# Nanobody substitutions against a Pseudoalteromonas HTH psq-type domain-containing protein

Target sequence, possibly one domain of the protein: MLNNDPAFIEALKKISVHQLTITEASEQYHIPKRVLYKAARQQQVKQNKQKAYLIATQKRLQQSLRHVELELAGFS

Starting nanobody (VHH) sequence: QVQLVESGGGLVQAEGSLRLSCLVSGDISSLYYLGWYRQAPGKQREFVARIHDDGGTAYADSVRGRFTISKDNSKKTLYLQMGSLQPEDTAVYYCRLDSEDDYWGQGTQVTVSS

Predicted starting complex, target first:
């Protein structure tokens, strides 16, 4: 229920961009600090996993691009 | 359990500099803010500066450009470099950890003479 609440979503967003600390968000949105901390921690873990995946994908695409460039250079 | 111990306070002349330190002991959760607050006699405690575990910083307008917050993860120490000090900066400075739980240090006195 709290995870779908627009206020809860907004509070987590403001924490994630460092606009509010966890305590400030708890006070402003009237959400228990422990609930916000757990959700923010889970969001941080999920975002870190997504970032790692994108970095790995970027490296693979850069390698593929270099390979294509070398093959094209062979056509003259 | 987490403990915060401030040091580096003292008496300094106007336009002088001080560096405050806050030693953090104990196990810290991975999501946290470390910060400095201050309280002058007869006034409410006010925010000075904070730093996030990812390095992001924020400052109160009254100290912007004069104070710099930093941390050394290997020494588990939070710093506040205070420059261009004025008598209005006289206060007890407190270290704070805002994480799963909320922790405060005992405070260190900074006195700026004219």
């Amino acid at each position: 229920m709290l995870n779908n609440d627009p206020a809860f979503i907004e509070a987590l967003k403001k924490i994630s961009v460092h606009q509010l600390t966890i305590t400030e968000a708890s006070e402003q949105y009237h959400i228990p600090k422990r609930v916000l901390y757990k959700a923010a921690r889970q969001q941080q873990v999920k975002q870190n996993k997504q970032k790692a995946y994108l970095i790995a994908t970027q490296k693979r695409l850069q390698q593929s691009l270099r390979h294509v460039e070398l093959e094209l250079a062979g056509f003259s | 359990q987490v403990q915060l111990v401030e040091s580096g306070g003292g008496l300094v002349q106007a336009e002088g500099s001080l560096r405050l330190s806050c030693l953090v002991s104990g196990d810290i959760s991975s999501l946290y803010y470390l910060g400095w607050y201050r309280q002058a006699p007869g006034k409410q405690r006010e925010f000075v500066a904070r730093i996030h575990d990812d390095g992001g910083t924020a400052y109160a307008d009254s100290v912007r450009g004069r104070f710099t917050i930093s941390k050394d993860n290997s020494k588990k120490t939070l710093y506040l470099q205070m420059g261009s000090l004025q008598p209005e900066d006289t206060a007890v400075y407190y270290c704070r950890l805002d994480s799963e739980d909320d922790y405060w240090g005992q405070g260190t006195q900074v006195t700026v003479s004219s």

The site on this HTH psq-type domain-containing protein is largely helical. Initially, the binder's CDR1 loop meets target Ile15, Thr21, Ile22, Tyr37, Ala40 and Arg41, CDR2 meets His18, Thr21 and Glu24, and CDR3 meets Thr21, Thr23, Lys33 and Tyr37. Numbering is sequential along each chain and follows no antibody scheme.

All structures and binding effects here are model predictions, not experimental findings. Each design is compared with the baseline, the best design so far.

## Trp50 and Asp56

The first design puts tryptophan in place of Arg50 and aspartate in place of Gly56, both in CDR2. Arg50 lies against target Thr21 and forms a salt bridge with Glu24, while Gly56 makes no stable contact.

Computed binding goes up, and both substitutions enter the baseline. Trp50 rests on target His18 and Thr21, Asp56 hydrogen-bonds to His18, and the backbone of binder Leu31 gains a bond to target Tyr37. Enclosing the histidine between an aromatic ring and a carboxylate may outweigh the lost salt bridge.

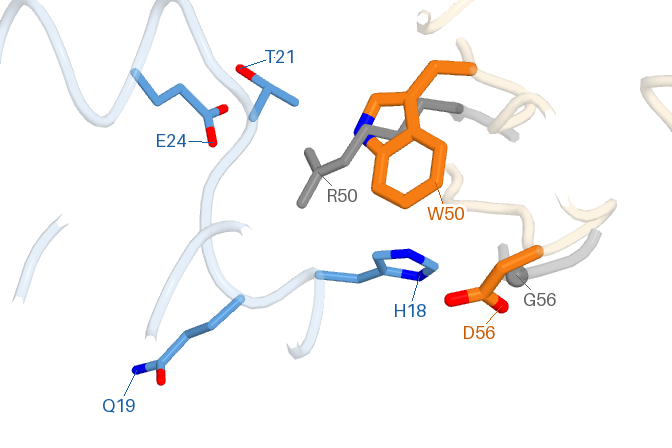
Trp50 and Asp56 near target His18, Thr21 and Glu24, with old side chains gray, new ones orange and target residues blue. Only one of the repeated predictions is pictured each time, with dashes for its possible hydrogen bonds; only those that persist from model to model count as bonds in the text.

## Phe32 and Tyr53

Phenylalanine goes in place of Tyr32 in CDR1, and tyrosine in place of Asp53 in CDR2. Tyr32 has no consistent partner, and Asp53 only grazes target Gln44.

The pair is computed to be unfavorable and is set aside. No reliable pose emerges, so contacts cannot explain the result.

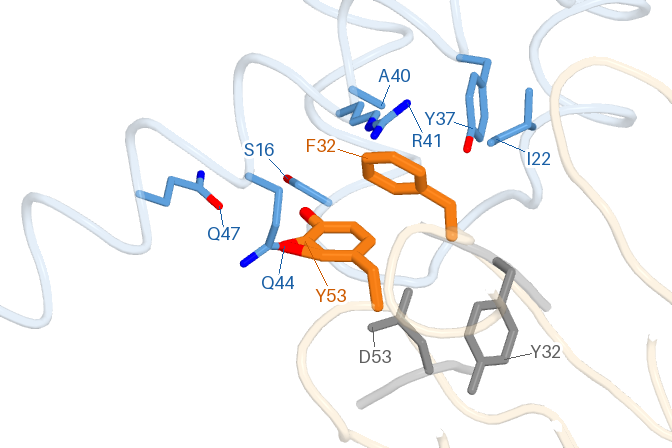
Phe32 and Tyr53 with target Ile22, Tyr37, Arg41 and Gln44.

## Arg33 and His102

This design has arginine in place of Tyr33 in CDR1 and histidine in place of Asp102 in CDR3. Tyr33 sits against target Thr21 and Ile22, whereas Asp102 lightly brushes Thr23 and Lys33.

Computed binding goes down sharply, and the baseline stands. The binder's placement is uncertain. Lost aromatic packing or the shift toward positive charge could be responsible.

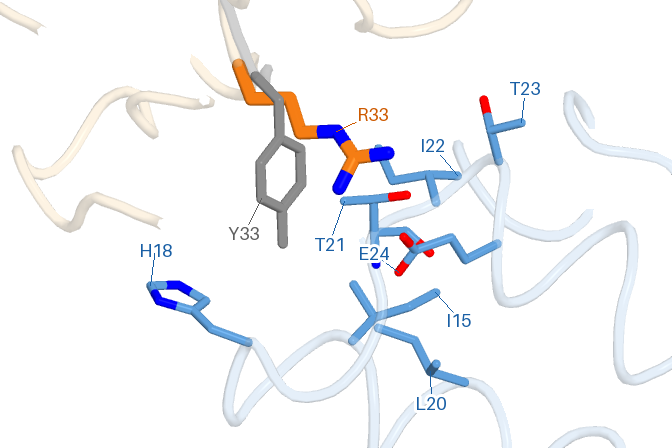
Arg33, overlaid on the baseline pose, near target Ile15, Leu20, Thr21 and Ile22.

## Ala29 and Met33

CDR1 receives alanine in place of Ser29 and methionine in place of Tyr33. The serine contacts target Tyr37, and the tyrosine contacts Thr21 and Ile22.

These substitutions are predicted to weaken binding greatly and are dropped. There is no dependable structure, but flexible methionine may be a poor replacement for a flat ring.

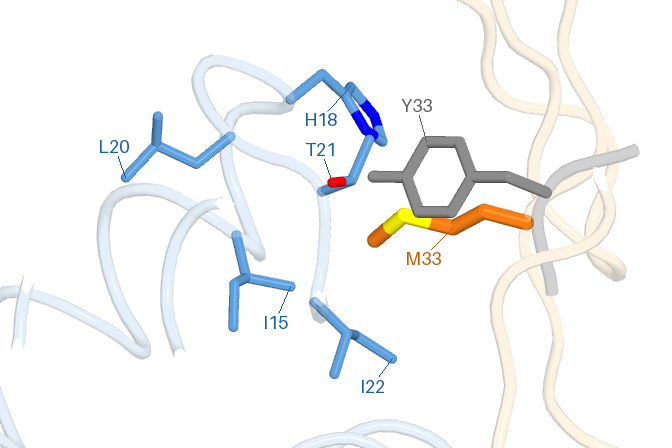
Met33 with target Ile15, His18, Thr21 and Ile22.

## Leu98 and Tyr100

CDR3 takes leucine in place of Asp98 and tyrosine in place of Glu100. Asp98 hydrogen-bonds to target Thr23 and pairs with the charge of Lys33, while Glu100 leans on Tyr37.

The change is computed to be strongly unfavorable, leaving the baseline intact. The pose is unresolved, although leucine's inability to make either of the aspartate's polar interactions is a plausible cause.

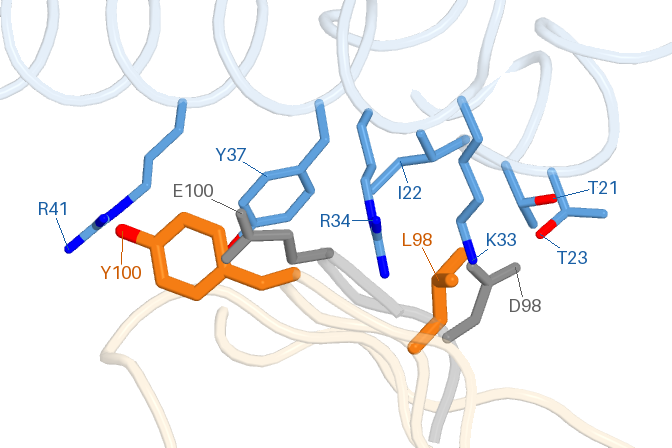
Leu98 and Tyr100, overlaid on the baseline pose, with target Thr23, Lys33 and Tyr37.

## Arg33 and Ala102

Arginine in place of Tyr33 now accompanies alanine in place of Asp102. This removes the ring beside target Thr21 and Ile22, and a carboxylate at the fringe of Thr23 and Lys33.

Computed binding goes down, and neither substitution is kept. The complex cannot be placed reliably. Both Arg33 designs so far also remove Asp102, so the two positions' effects remain entangled.

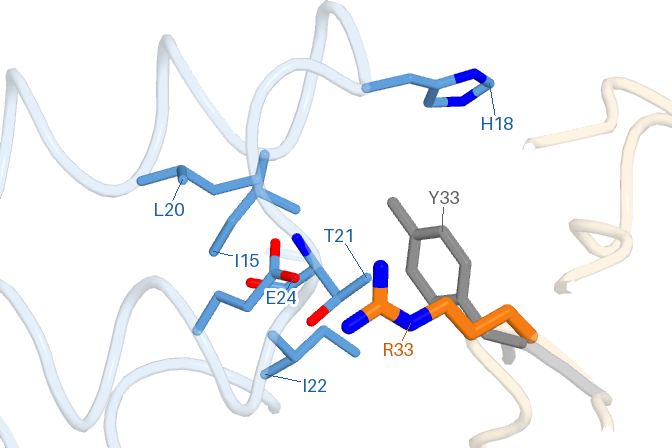
Arg33, superimposed on the baseline pose, with target His18, Thr21, Ile22 and Glu24.

## Arg29 and Leu53

Here arginine is in place of Ser29, which touches target Tyr37, and leucine is in place of Asp53, which scarcely reaches Gln44.

The combination is predicted to weaken binding markedly and is discarded. With no trustworthy pose, repulsion between binder Arg29 and target Arg41 is only a possibility.

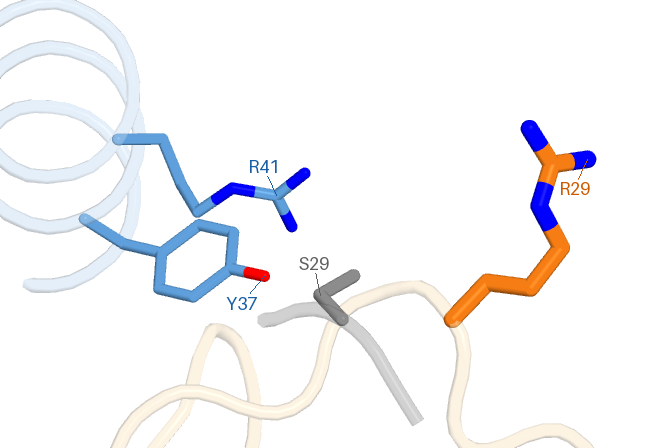
Arg29 with target Tyr37 and Arg41.

## Arg33 and Tyr53

This design combines arginine in place of Tyr33 with tyrosine in place of Asp53. The outgoing tyrosine rests on target Thr21 and Ile22, and the aspartate skims Gln44.

The pair is computed to be favorable and becomes the baseline. In a shifted pose, Arg33 hydrogen-bonds to the target backbone at Ile15 and Leu20, and Tyr53 lies against Arg41 and Gln44. Binder Tyr32 gains packing with target Ile22 and Ala40, and the Ser30 backbone bonds to target Arg41, while binder Leu31 releases Ile22 and Tyr37.

Both substitutions appear earlier in unfavorable designs with other partners. Together they may support the new pose, with arginine donating hydrogen bonds to backbone carbonyls and tyrosine covering long side chains on the helix.

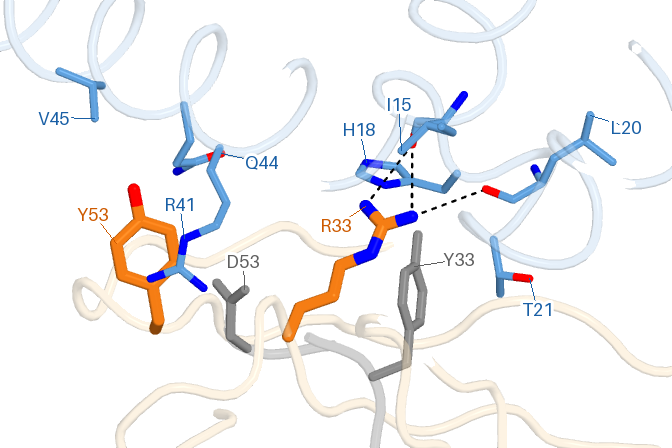
Arg33 and Tyr53 with target Ile15, Leu20, Arg41 and Gln44.

## Val32 and Glu56

Valine goes in place of Tyr32, and glutamate in place of Asp56. Tyr32 now nestles among target Ile22, Tyr37, Ala40 and Arg41, while Asp56 hydrogen-bonds to Gln44 and forms a salt bridge with Lys51.

Computed binding goes down steeply, so the baseline is unchanged. No clear pose results. Valine is probably too small to fill the ring's space, though the longer acid may also contribute.

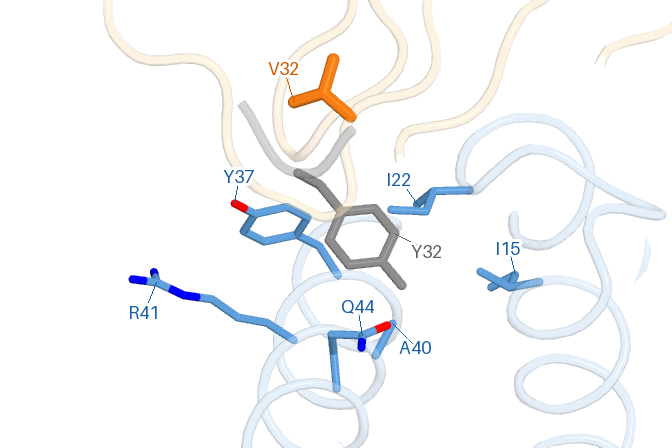
Val32 with target Ile22, Tyr37, Ala40 and Arg41.

## Phe32 and Thr54

The substitutions are phenylalanine in place of Tyr32 and, in CDR2, threonine in place of Asp54. Tyr32 contacts target Ile22, Tyr37, Ala40 and Arg41, and Asp54 hydrogen-bonds to Asn48.

This design is predicted to strengthen binding and is carried forward. Phe32 exchanges target Tyr37 for Ile15, and Thr54 settles against Gln44 and Val45. Binder His52 gains a hydrogen bond to target Gln44, while Asp56 meets target Asn48 and loses its salt bridge. Both new side chains are less polar, which may suit the isoleucine and valine surfaces, but neither effect is isolated.

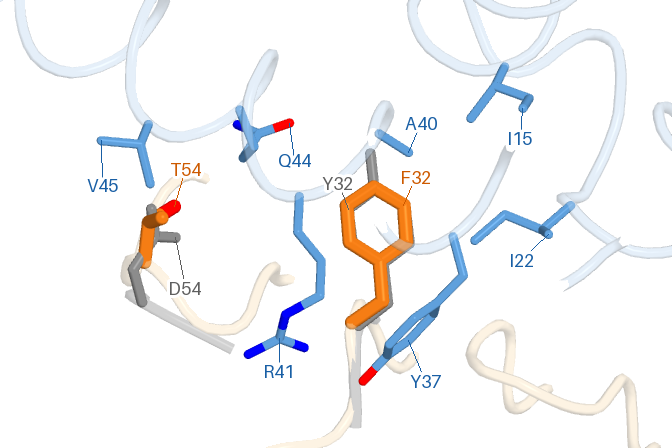
Phe32 and Thr54 with target Ile15, Ile22, Gln44 and Val45.

## Ser54 and Gly101

Serine stands in place of Thr54, which touches target Gln44 and Val45. Glycine stands in place of Asp101, a CDR3 residue salt-bridged to target Lys33.

Computed binding goes down, and the baseline holds. Ser54 hydrogen-bonds to target Gln44 and Asn48, while Gly101 hardly reaches Thr23. Target Gln44 loses its bond with binder His52 and its packing with Tyr53. The new bonds apparently fail to repay these losses, the Val45 contact and the salt bridge.

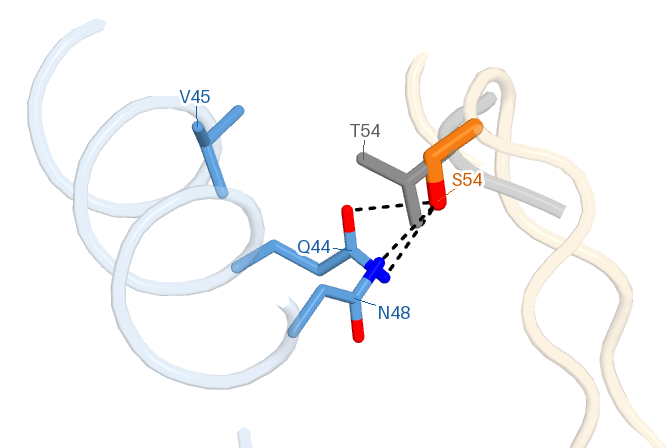
Ser54 with target Gln44, Val45 and Asn48.

## Ile98 and Asp99

CDR3 carries isoleucine in place of Asp98 and aspartate in place of Ser99. Asp98 now lies against target Thr21 and Ile22 and bonds to the Ile22 backbone. Ser99 only skirts Ile22 and Tyr37.

The design is computed to be highly unfavorable and is not retained. Its pose is uncertain, but isoleucine's side chain cannot accept a hydrogen bond, which may leave the target backbone unsatisfied.

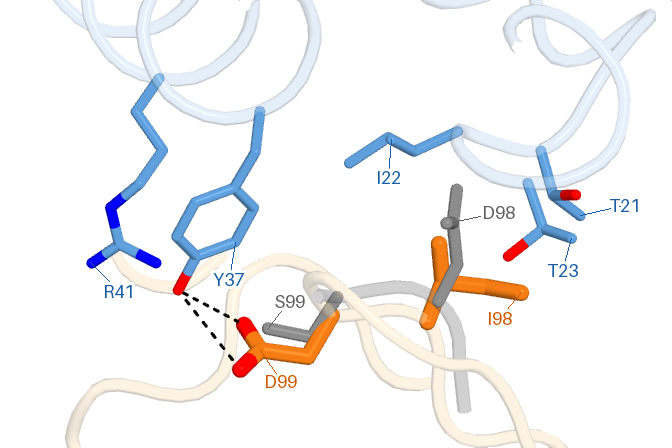
Ile98 and Asp99 with target Thr21, Ile22 and Tyr37.

## Tyr31 and Ala99

Tyrosine in place of Leu31 in CDR1 is paired with alanine in place of Ser99. Both old residues are peripheral, with Leu31 just reaching target Arg41 and Ser99 just reaching Ile22 and Tyr37.

The pair is predicted to weaken binding and is left out. Both positions stay peripheral, and binder Asp56 gains a hydrogen bond to target Asn48. These contacts do not explain the decline.

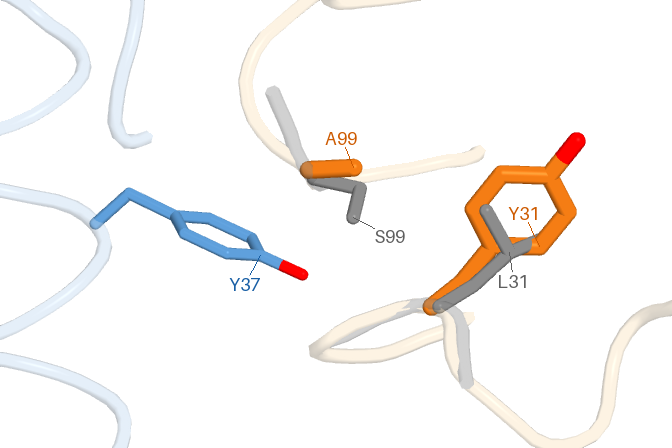
Ala99 and Tyr31 with target Tyr37.

## Glu56 and Trp99

This design has glutamate in place of Asp56 and tryptophan in place of Ser99. Asp56 bonds to target Gln44 and touches Asn48, while Ser99 grazes Ile22 and Tyr37.

Computed binding goes far down, and the baseline remains. No pose is well defined. Glu56 features in both this loss and the one with Val32, suggesting that length matters, although tryptophan's bulk could also interfere.

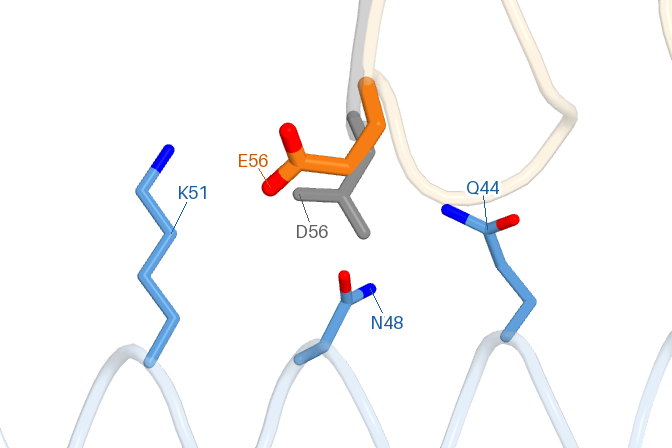
Glu56 with target Gln44, Asn48 and Lys51.

## Phe53 and Arg99

Phenylalanine goes in place of Tyr53, and arginine in place of Ser99. Tyr53 covers target Arg41 and Gln44 and hydrogen-bonds to the Arg41 backbone. Ser99 has marginal contact with Ile22 and Tyr37.

The substitutions are computed to be unfavorable and are not adopted. Phe53 keeps the packing and adds target Val45 but lacks the hydrogen bond, and Arg99 stays marginal. Binder Thr54 reaches target Asn48, and the Glu100 backbone bond moves from target Lys33 to Thr23. The missing hydroxyl is one plausible cause.

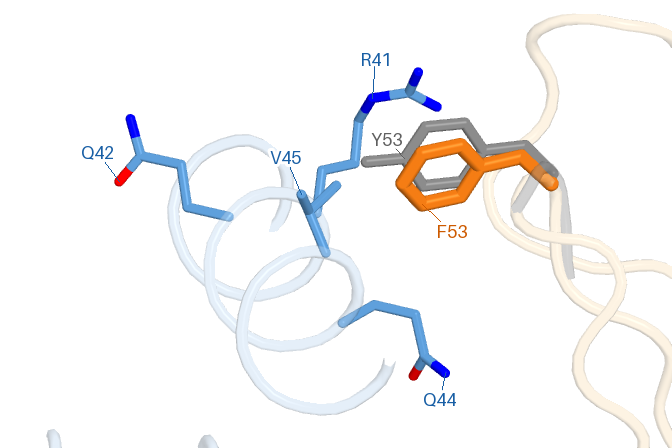
Phe53 with target Arg41, Gln44 and Val45.

## Tyr52 and Tyr99

Tyrosine appears in place of both His52 in CDR2 and Ser99. His52 touches and hydrogen-bonds to target Gln44, and Ser99 brushes Ile22 and Tyr37.

The design is predicted to weaken binding substantially and is set aside. Tyr52 touches target Gln44 without bonding to it. Binder Tyr99 and Phe32 gain packing with target Tyr37, and Asp56 bonds to target Asn48. These gains seem insufficient to offset replacing the compact, hydrogen-bonded histidine.

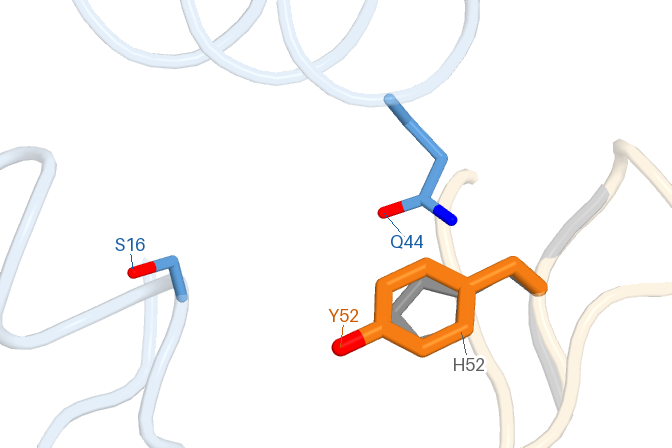
Tyr52 with target Ser16 and Gln44.

## Gln30 and Gln52

Glutamine is put in place of both Ser30 in CDR1 and His52. Ser30 bonds through its backbone to target Arg41, and His52 bonds to Gln44.

Computed binding goes down sharply, and the baseline is kept. Both bonds survive, and Gln30 adds another to target Arg41. Binder Thr54 loses target Val45 and binder Asp98 loses packing with Ile22, while contacts form with target Ile15, Tyr37 and Asn48. This exchange does not clearly explain so large a drop, though immobilizing two flexible glutamines may be costly.

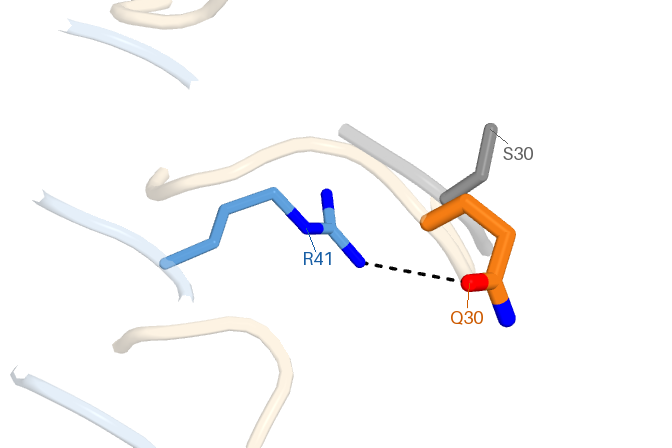
Gln30 with target Arg41.

## The resulting design and what the target favors

The best design overall has this sequence: QVQLVESGGGLVQAEGSLRLSCLVSGDISSLFRLGWYRQAPGKQREFVAWIHYTGDTAYADSVRGRFTISKDNSKKTLYLQMGSLQPEDTAVYYCRLDSEDDYWGQGTQVTVSS

It carries Phe32, Arg33, Trp50, Tyr53, Thr54 and Asp56. Its predicted binding is far stronger than that of the starting nanobody, and its interface is modelled with moderate confidence.

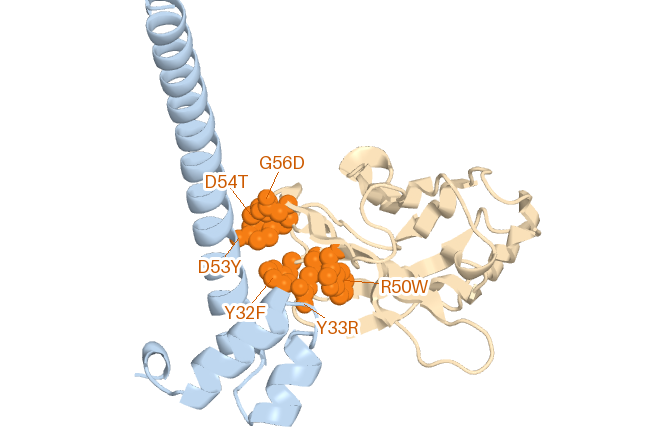
The final complex, with the target pale blue, the binder pale orange and side chains that differ from the start as orange spheres.

In CDR1, the predictions favor a nonpolar aromatic ring at position 32, against target Ile15, Ile22, Ala40 and Arg41. They favor arginine at 33, bonding to the target backbone, when it is accompanied by Tyr53. In CDR2, they favor tryptophan at 50 against target His18, and a mix of packing and hydrogen bonding along the target helix from Arg41 to Asn48, supplied by histidine at 52, tyrosine at 53, threonine at 54 and a short acid at 56. The favored CDR3 stays acidic, with Asp98 at the target Ile22 backbone, Asp101 at Lys33 and Asp102 at Thr21.

The predictions argue against a small residue at binder position 32, aliphatic residues at 98, glutamate at 56, and replacing His52 or the CDR3 aspartates. No design that alters Ser99 improves computed binding. Because every substitution is tested in a pair, these preferences depend on partner and pose, and added contacts alone do not ensure a predicted gain.